# Mutating a minibinder against OsmC

The target is the bacterial osmotically inducible protein OsmC.

Target sequence: MTKMRTIYIGELKTEAEHLKSGSKIMTEAPEDNNGKGMMFSPTDLFATSLGACMLTIMGISAQAHGFDIDGTRIETEKVMASNPRRVAELILDIYLPRRYSDREMRFIESSVKTCPVANSIHPDIVKTIRYHIPD

Starting binder: GKEEKEEEASKEVKKLFNIEAKKENGEHILTFTLKEKLKGEKEKLTFPVTVVKKPNSTTITIRYKAAYQNKLPDKQFSDIRLYAEKYARENQ

Folding the sequences together gives this model.
Amino acid sequence: MTKMRTIYIGELKTEAEHLKSGSKIMTEAPEDNNGKGMMFSPTDLFATSLGACMLTIMGISAQAHGFDIDGTRIETEKVMASNPRRVAELILDIYLPRRYSDREMRFIESSVKTCPVANSIHPDIVKTIRYHIPD
Amino acid sequence: GKEEKEEEASKEVKKLFNIEAKKENGEHILTFTLKEKLKGEKEKLTFPVTVVKKPNSTTITIRYKAAYQNKLPDKQFSDIRLYAEKYARENQ
Repeated sequence: MTKMRTIYIGELKTEAEHLKSGSKIMTEAPEDNNGKGMMFSPTDLFATSLGACMLTIMGISAQAHGFDIDGTRIETEKVMASNPRRVAELILDIYLPRRYSDREMRFIESSVKTCPVANSIHPDIVKTIRYHIPD
Repeated sequence: GKEEKEEEASKEVKKLFNIEAKKENGEHILTFTLKEKLKGEKEKLTFPVTVVKKPNSTTITIRYKAAYQNKLPDKQFSDIRLYAEKYARENQ
């Protein structure tokens, strides 16, 4: 059972709890929407979930196919638009820890393209994916 | 080998896409626009897949609308990447 609870705790902040585990996440309105920008905004959390999902699916795929992605990191930038206020683009810089074989890279690329969060975001969102492979 | 894979990718990409290339600030920017409506789709997808590649760099950028991710097979994206890598190498 997957259930979460989110509470408005004042000062344009929220606290979310994953009820089964007790794990918690906090948000605050961003600077460009009346907040102070000192923590994740809700749309920062939205943007971060894509990178987290990509890495999770990559890890599952790597285990299934006999390699690992340990040390892979993703830096995410969200680009906002207006009318309505929305995420228009997600820019993800994927830093791979080593050069993977062509076969391994195809699994990585597939995971990035089709992870469940990627399948759930609005179809008009533009994704910009940058792969950084060490020399 | 790699040359055989790149030749096959080039044939497949040219079959499906109109390709425009330009060079800005030392980077090759390749724009792949579908020639025709995809099978089973109500409308032609007009937003391009864009690849940015700098010669002699291992970094590659791929940009597309989320709407495309389940409408173009993984092989198509792989072929686009291979085409762009070959193009950048050959047009330094």

All structures and effects on binding described here are computed predictions, not laboratory measurements.

## E43K/V52S/P73S

Predicted binding is greatly improved by E43K/V52S/P73S, and this variant becomes the running best. Binder positions 43, in a loop, and 52, in strand 3, make no lasting target contact before or after, while loop position 73 only grazes target K113 as either residue.

Elsewhere, binder K2 gains a salt bridge to target D102 and binder N56 a backbone hydrogen bond to target D135, though some packing is lost. The effect may be indirect, and no single mutation can take the credit.

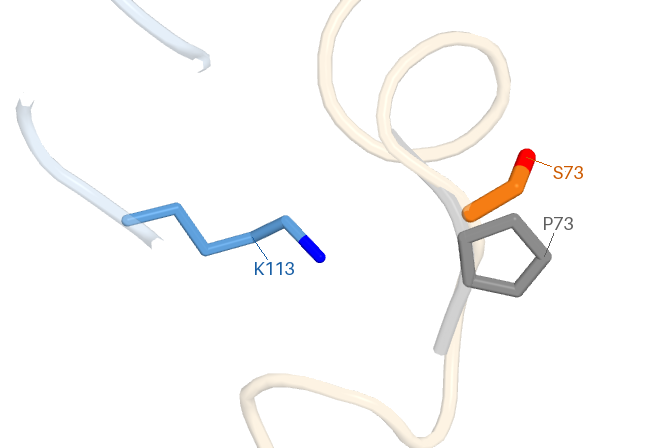
P73S beside target K113, with the old side chain in gray, the new one in orange and the target residue in blue. Throughout, dashed lines are the polar contacts of just the one model drawn; a bond that most other predictions lack is treated as absent in the text.

## F77Q

F77Q, in the binder's second helix, is computed to be strongly unfavorable. The phenylalanine rests against target K113, whereas the glutamine lies against target E109 and the binder shifts. An aromatic ring probably covers the lysine's hydrocarbon stem better than a polar side chain can.

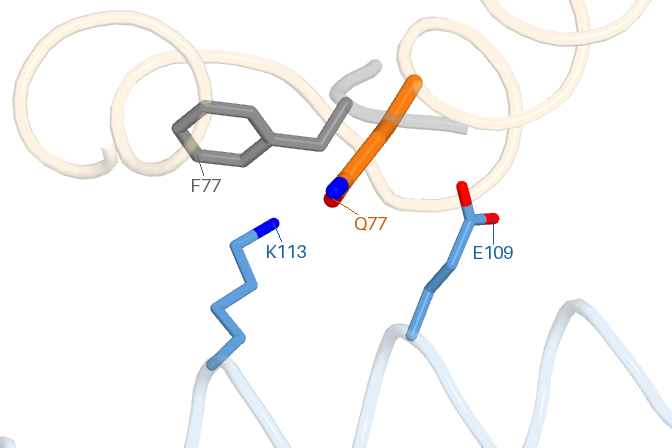
F77Q with target E109 and K113.

## T58S

With T58S, in strand 4, predicted affinity decreases sharply. The threonine's backbone hydrogen-bonds to that of target I133, but the serine only brushes target I133 and D135, and neighboring backbone bonds to D135 disappear. Threonine branches at its beta carbon, which favors an extended strand, so removing its methyl group may loosen this segment.

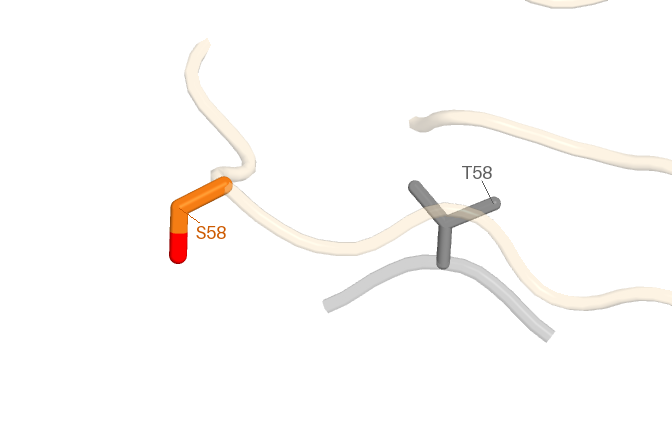
T58S, with the old binder overlaid on the new pose and no target residue near enough to draw.

## Q69E

The loop mutation Q69E is predicted to be very harmful. The glutamine side chain hydrogen-bonds to target N119, K127 and the backbone of K113. Glutamate forms a salt bridge with K127 but gives up the other side-chain bonds. The site seems to need an amide, which donates hydrogen bonds as well as accepting them.

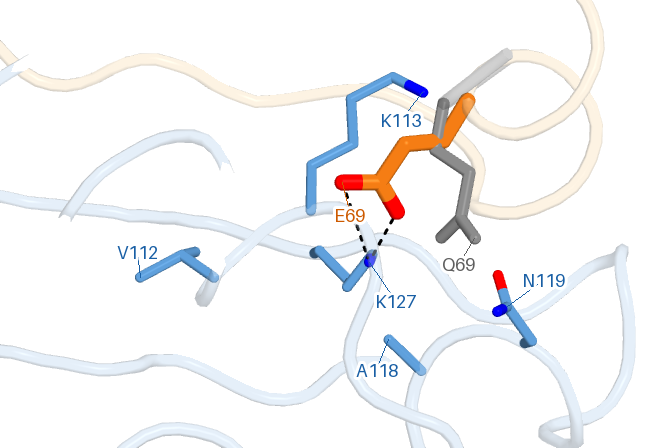
Q69E among target V112, K113, A118, N119 and K127.

## Q69R

Q69R is predicted to destabilize the complex severely. The glutamine's hydrogen bonds vanish, and the binder adopts a different pose in which the arginine merely skims target E109. Arginine is a good donor, but its length and charge probably fit poorly between target K113 and K127.

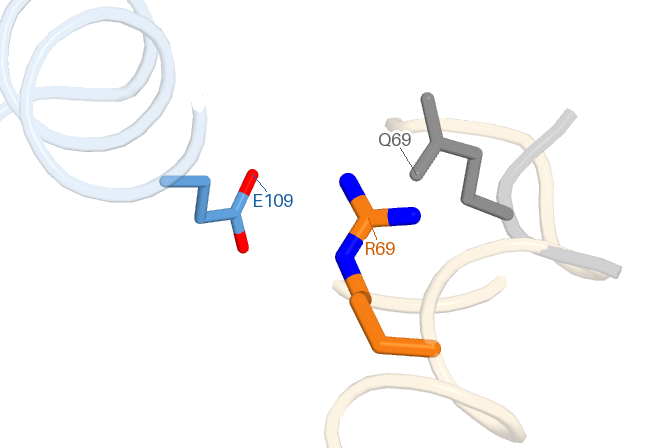
Q69R and target E109, with the old binder overlaid on the new pose.

## I62L

Predicted binding is greatly reduced by I62L, in strand 4. The isoleucine pairs with target I129 through its backbone, and with leucine the binder cannot be placed reliably. Leucine could make the same bond, so contacts do not explain the result, though lost beta branching may matter.

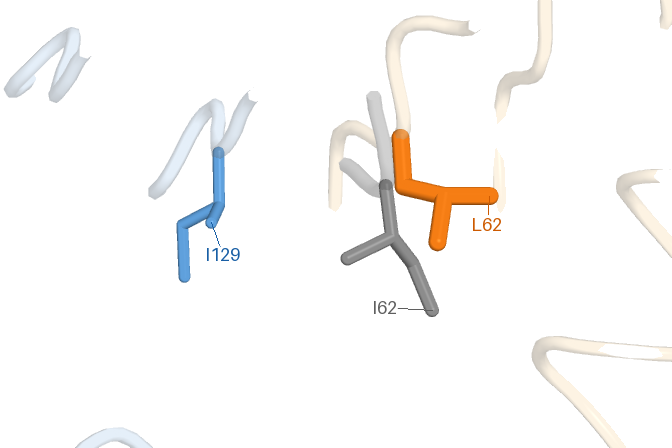
I62L next to target I129.

## K2R/N56D/A66E

Together, K2R/N56D/A66E are computed to be unfavorable. In helix 1, binder position 2 trades its salt bridge with target D102 for one with D135, while loop position 56 loses its bond to D135.

In another loop, binder A66 nestles against target I121 and P123 and bonds to the I125 backbone. Glutamate instead meets target K127 and I129 in a shifted pose. It may be too large for alanine's spot, but its effect is not isolated.

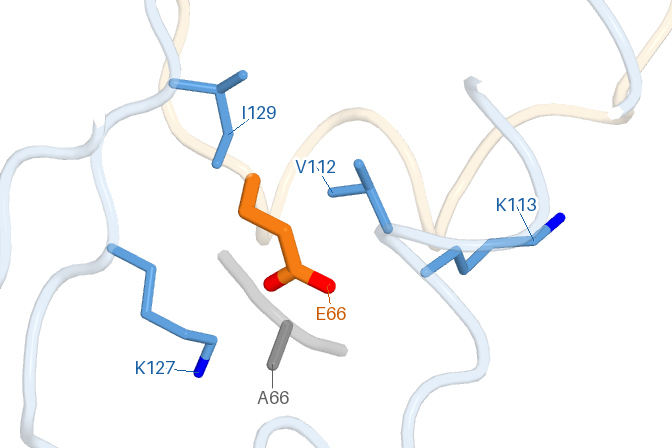
A66E with target V112, K113, K127 and I129, the old binder overlaid on the new pose.

## Q69M

Predicted affinity decreases steeply with Q69M. Methionine is close to glutamine in size, yet it keeps no stable target contact and the binder shifts. Alongside Q69E and Q69R, this suggests that the amide's hydrogen bonds to target K113, N119 and K127 are what secure the loop.

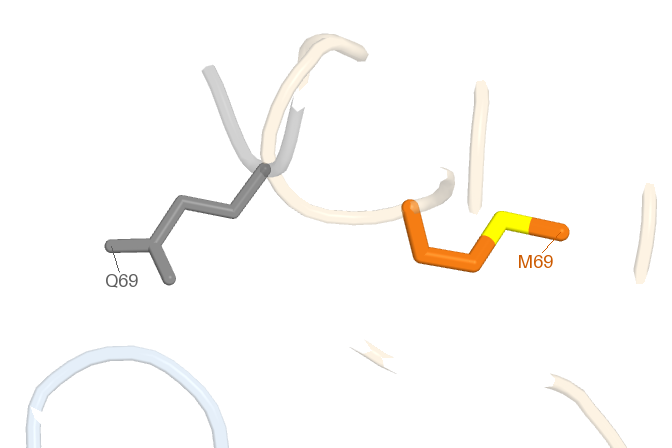
Q69M, with the old binder overlaid on the new pose and no target residue in drawing range.

## K5R/K65N/N70R

K5R/K65N/N70R leaves predicted binding essentially unchanged, so it is not kept. In helix 1, binder R5 gains a salt bridge to target D102 but sits near the like charge of R106. Binder R70 turns glancing loop contacts into hydrogen bonds with target K113 and N119, while strand position 65 loses its salt bridge to target D124. The pose shifts, and gains and losses may cancel.

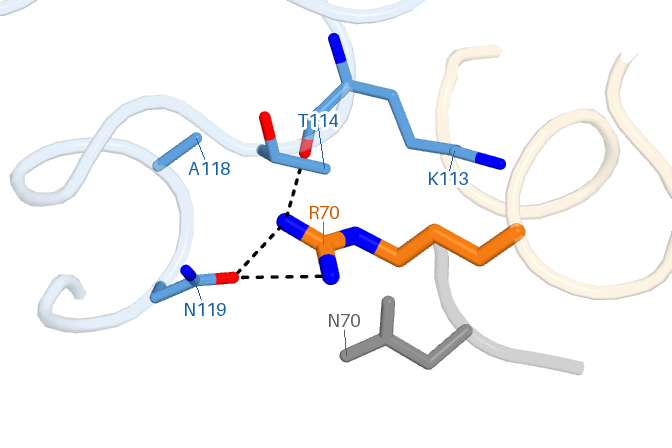
N70R with target K113, T114, A118 and N119.

## E85K

Reversing a charge in helix 2 with E85K is predicted to be highly harmful. The glutamate forms a salt bridge with target R99, whereas the lysine pairs with target D135 as the binder shifts. The new ion pair apparently cannot make up for losing the original arrangement.

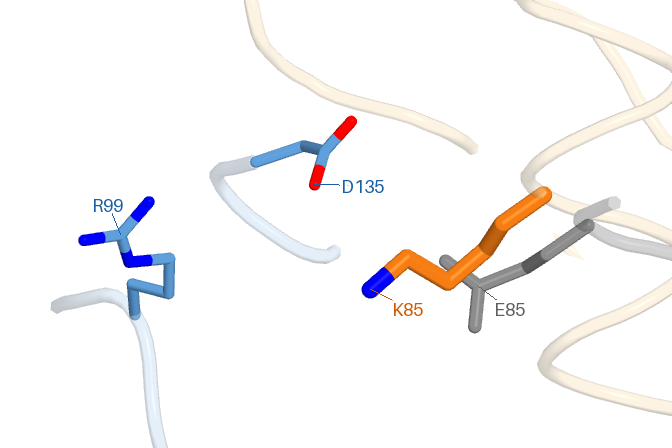
E85K with target R99 and D135.

## K2E

K2E, in helix 1, is computed to be very unfavorable. The lysine bridges to target D102 despite lying near target R99. Glutamate might seem a partner for that arginine, but it finds no steady contact, and backbone bonds to target I133 and D135 are lost too. Repulsion from D102 is one possible cause.

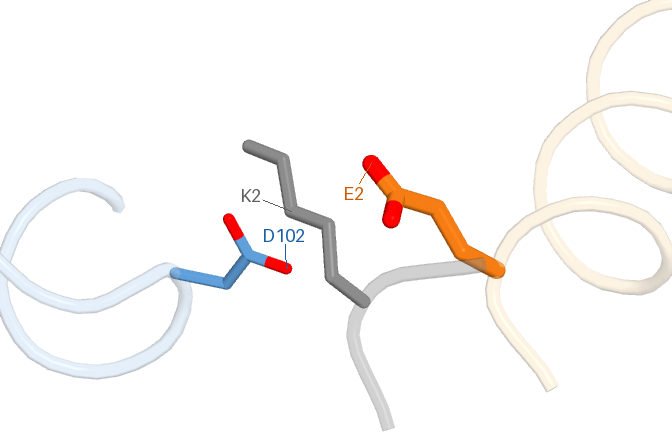
K2E and target D102.

## R81E

R81E, in helix 2, is predicted to destabilize the complex greatly. The arginine lies against target M105 and E109 and forms a salt bridge with the latter. With glutamate, no dependable pose emerges, plausibly because negative charges would now face each other.

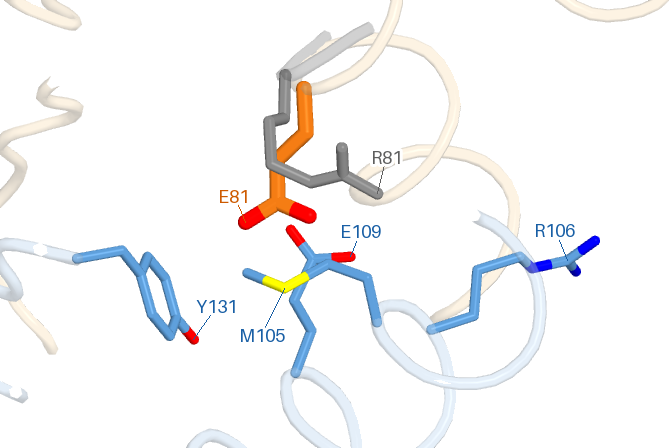
R81E overlaid on the earlier design's pose, with target M105, R106, E109 and Y131.

## T58H/T59I/Y64D

Predicted binding is much reduced when strand 4 carries T58H/T59I/Y64D. Binder H58 keeps its backbone bond to target I133 and adds packing, but binder I59 cannot make threonine's hydrogen bond to target H132. Binder D64 keeps its backbone bond to target K127 while losing the tyrosine's packing, and the salt bridge from binder K65 to target D124 also goes. Any of the three mutations could be responsible.

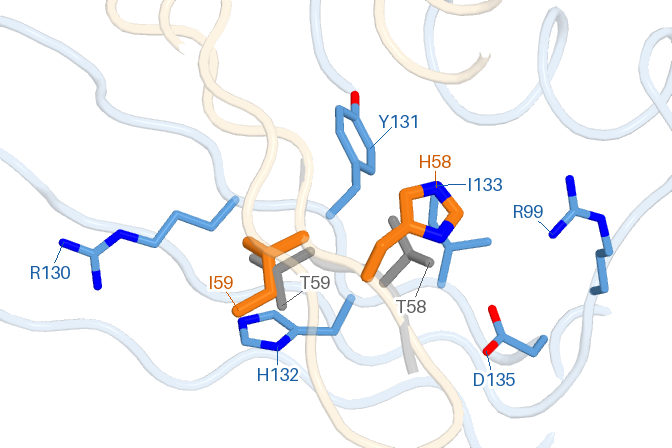
T58H and T59I with target R99, R130, Y131, H132, I133 and D135.

## E6L

With E6L, predicted affinity increases, and the mutation joins E43K/V52S/P73S in the running best. Neither residue at this helix 1 position touches the target consistently. Elsewhere, binder T58 gains a backbone hydrogen bond to target D135 as binder S57 loses its own, and binder K2 parts from target R99 and D102.

These contacts do not clearly explain the gain. Leucine favors helices and may steady the binder's own fold.

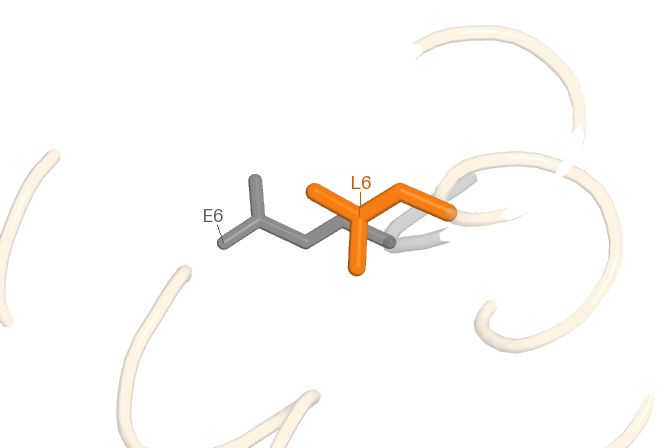
E6L, with no target residue close enough to show.

## S57W

S57W, in strand 4, is predicted to be harmless but no real help, and is not carried forward. Where serine makes only slight contact, tryptophan packs against target Y95, H132, I133 and P134. There appears to be room for bulk here, but covering more surface need not improve a design.

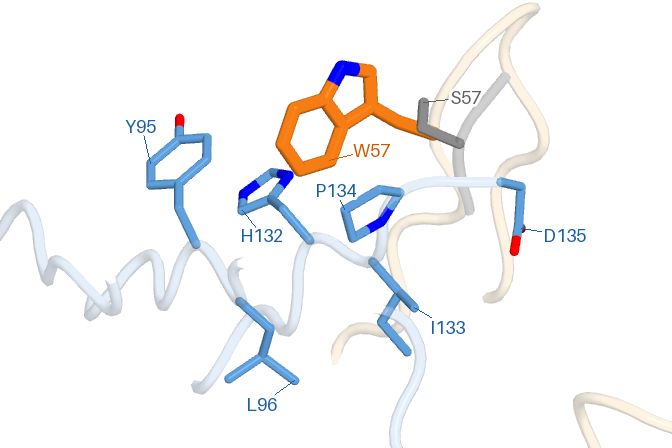
S57W among target Y95, L96, H132, I133, P134 and D135.

## R63K/A66I/R81W

The combination R63K/A66I/R81W is computed to be strongly unfavorable. Binder R63, in strand 4, has a salt bridge to target E89 and a hydrogen bond to T128; lysine loses these and sits near the positive target R130. Binder I66 leaves target I121 and P123 for K127 and I129 in a shifted pose, much as glutamate does. Binder W81 swaps the salt bridge to target E109 for broad packing. The individual costs cannot be separated.

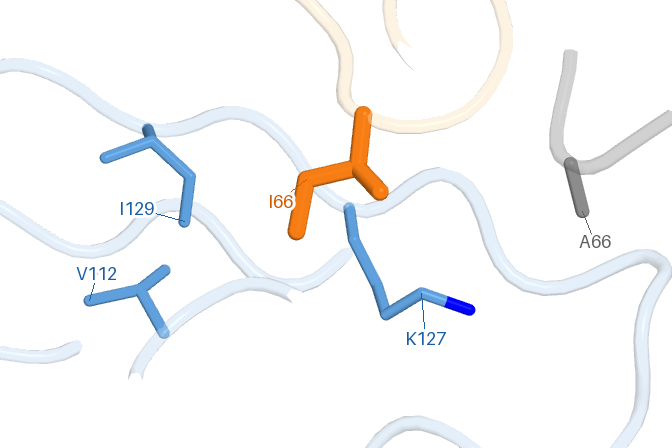
A66I with target V112, K127 and I129, the old binder overlaid on the new pose.

## R81V

Predicted binding is about unchanged by R81V, and the running best keeps its arginine. Valine rests against target E109 without a salt bridge. That ion pair thus looks dispensable, which suggests that R81E suffers mainly from adding a negative charge.

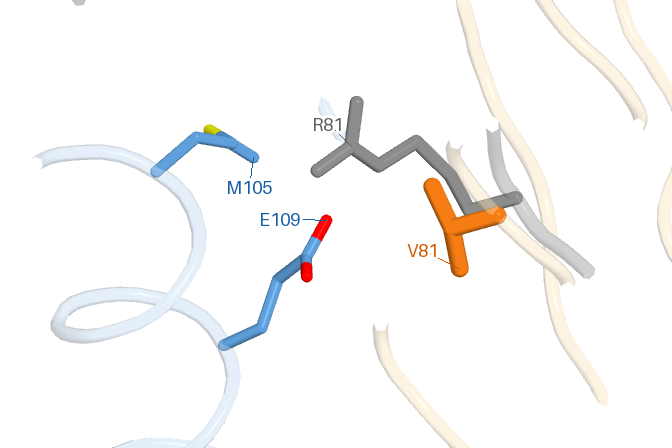
R81V with target M105 and E109.

## F77R

A large decrease in predicted affinity follows F77R. Packing against target K113 gives way to a close approach of positive charges, and the binder shifts. As with F77Q, the likely lesson is that this position needs a nonpolar surface.

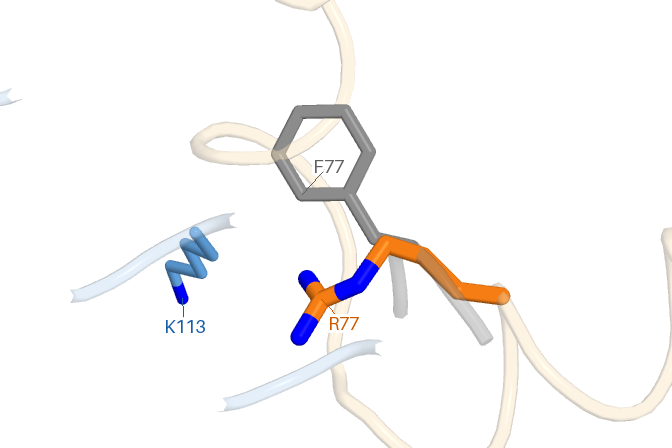
F77R beside target K113.

## T58V

T58V is computed to be roughly neutral and is not adopted. Valine keeps the backbone bond to target I133 while losing the hydrogen bonds to target D135. Serine retains threonine's hydroxyl and fares badly, whereas valine retains its branched shape and is tolerated. Shape therefore seems to matter more, although only the valine variant also carries E6L.

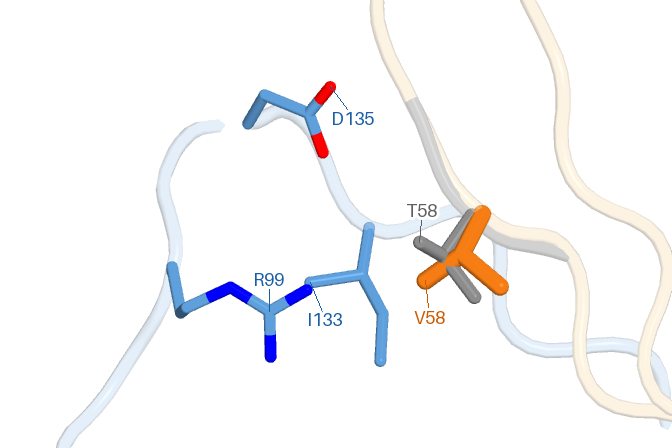
T58V with target R99, I133 and D135.

## E6L/E43K/V52S/P73S and what OsmC wants

The best design overall carries E6L/E43K/V52S/P73S, and its predicted binding is greatly improved over the start, with a confidently modelled interface.

Final sequence: GKEEKLEEASKEVKKLFNIEAKKENGEHILTFTLKEKLKGEKKKLTFPVTVSKKPNSTTITIRYKAAYQNKLSDKQFSDIRLYAEKYARENQ

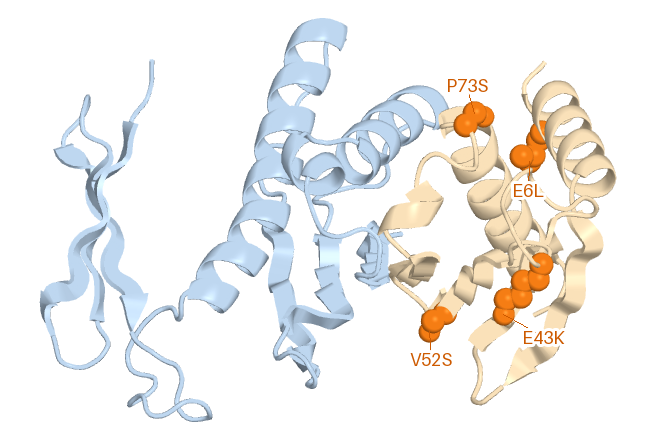
The whole final complex, with the target in pale blue, the binder in pale orange and side chains that differ from the start as orange spheres.

The predictions favor a binder whose strand pairs backbone to backbone with target K127, I129, Y131 and I133. Along that binder strand, they prefer beta-branched threonine or valine at 58 and isoleucine over leucine at 62. Binder T59, R63, Y64 and the small A66 also look worth keeping, though they are changed only in combinations.

Beyond the strand, the models favor the amide of binder Q69 for target N119 and K127, the ring of binder F77 against target K113, and the acid of binder E85 opposite target R99. Binder position 81 accepts arginine or valine.

The predictions argue against glutamate at binder positions 2 and 81, lysine at 85, polar replacements for F77 and loss of the Q69 amide, even when a new salt bridge appears. The computed gains all come from positions with little or no target contact, so they favor preserving the interface while varying the scaffold around it.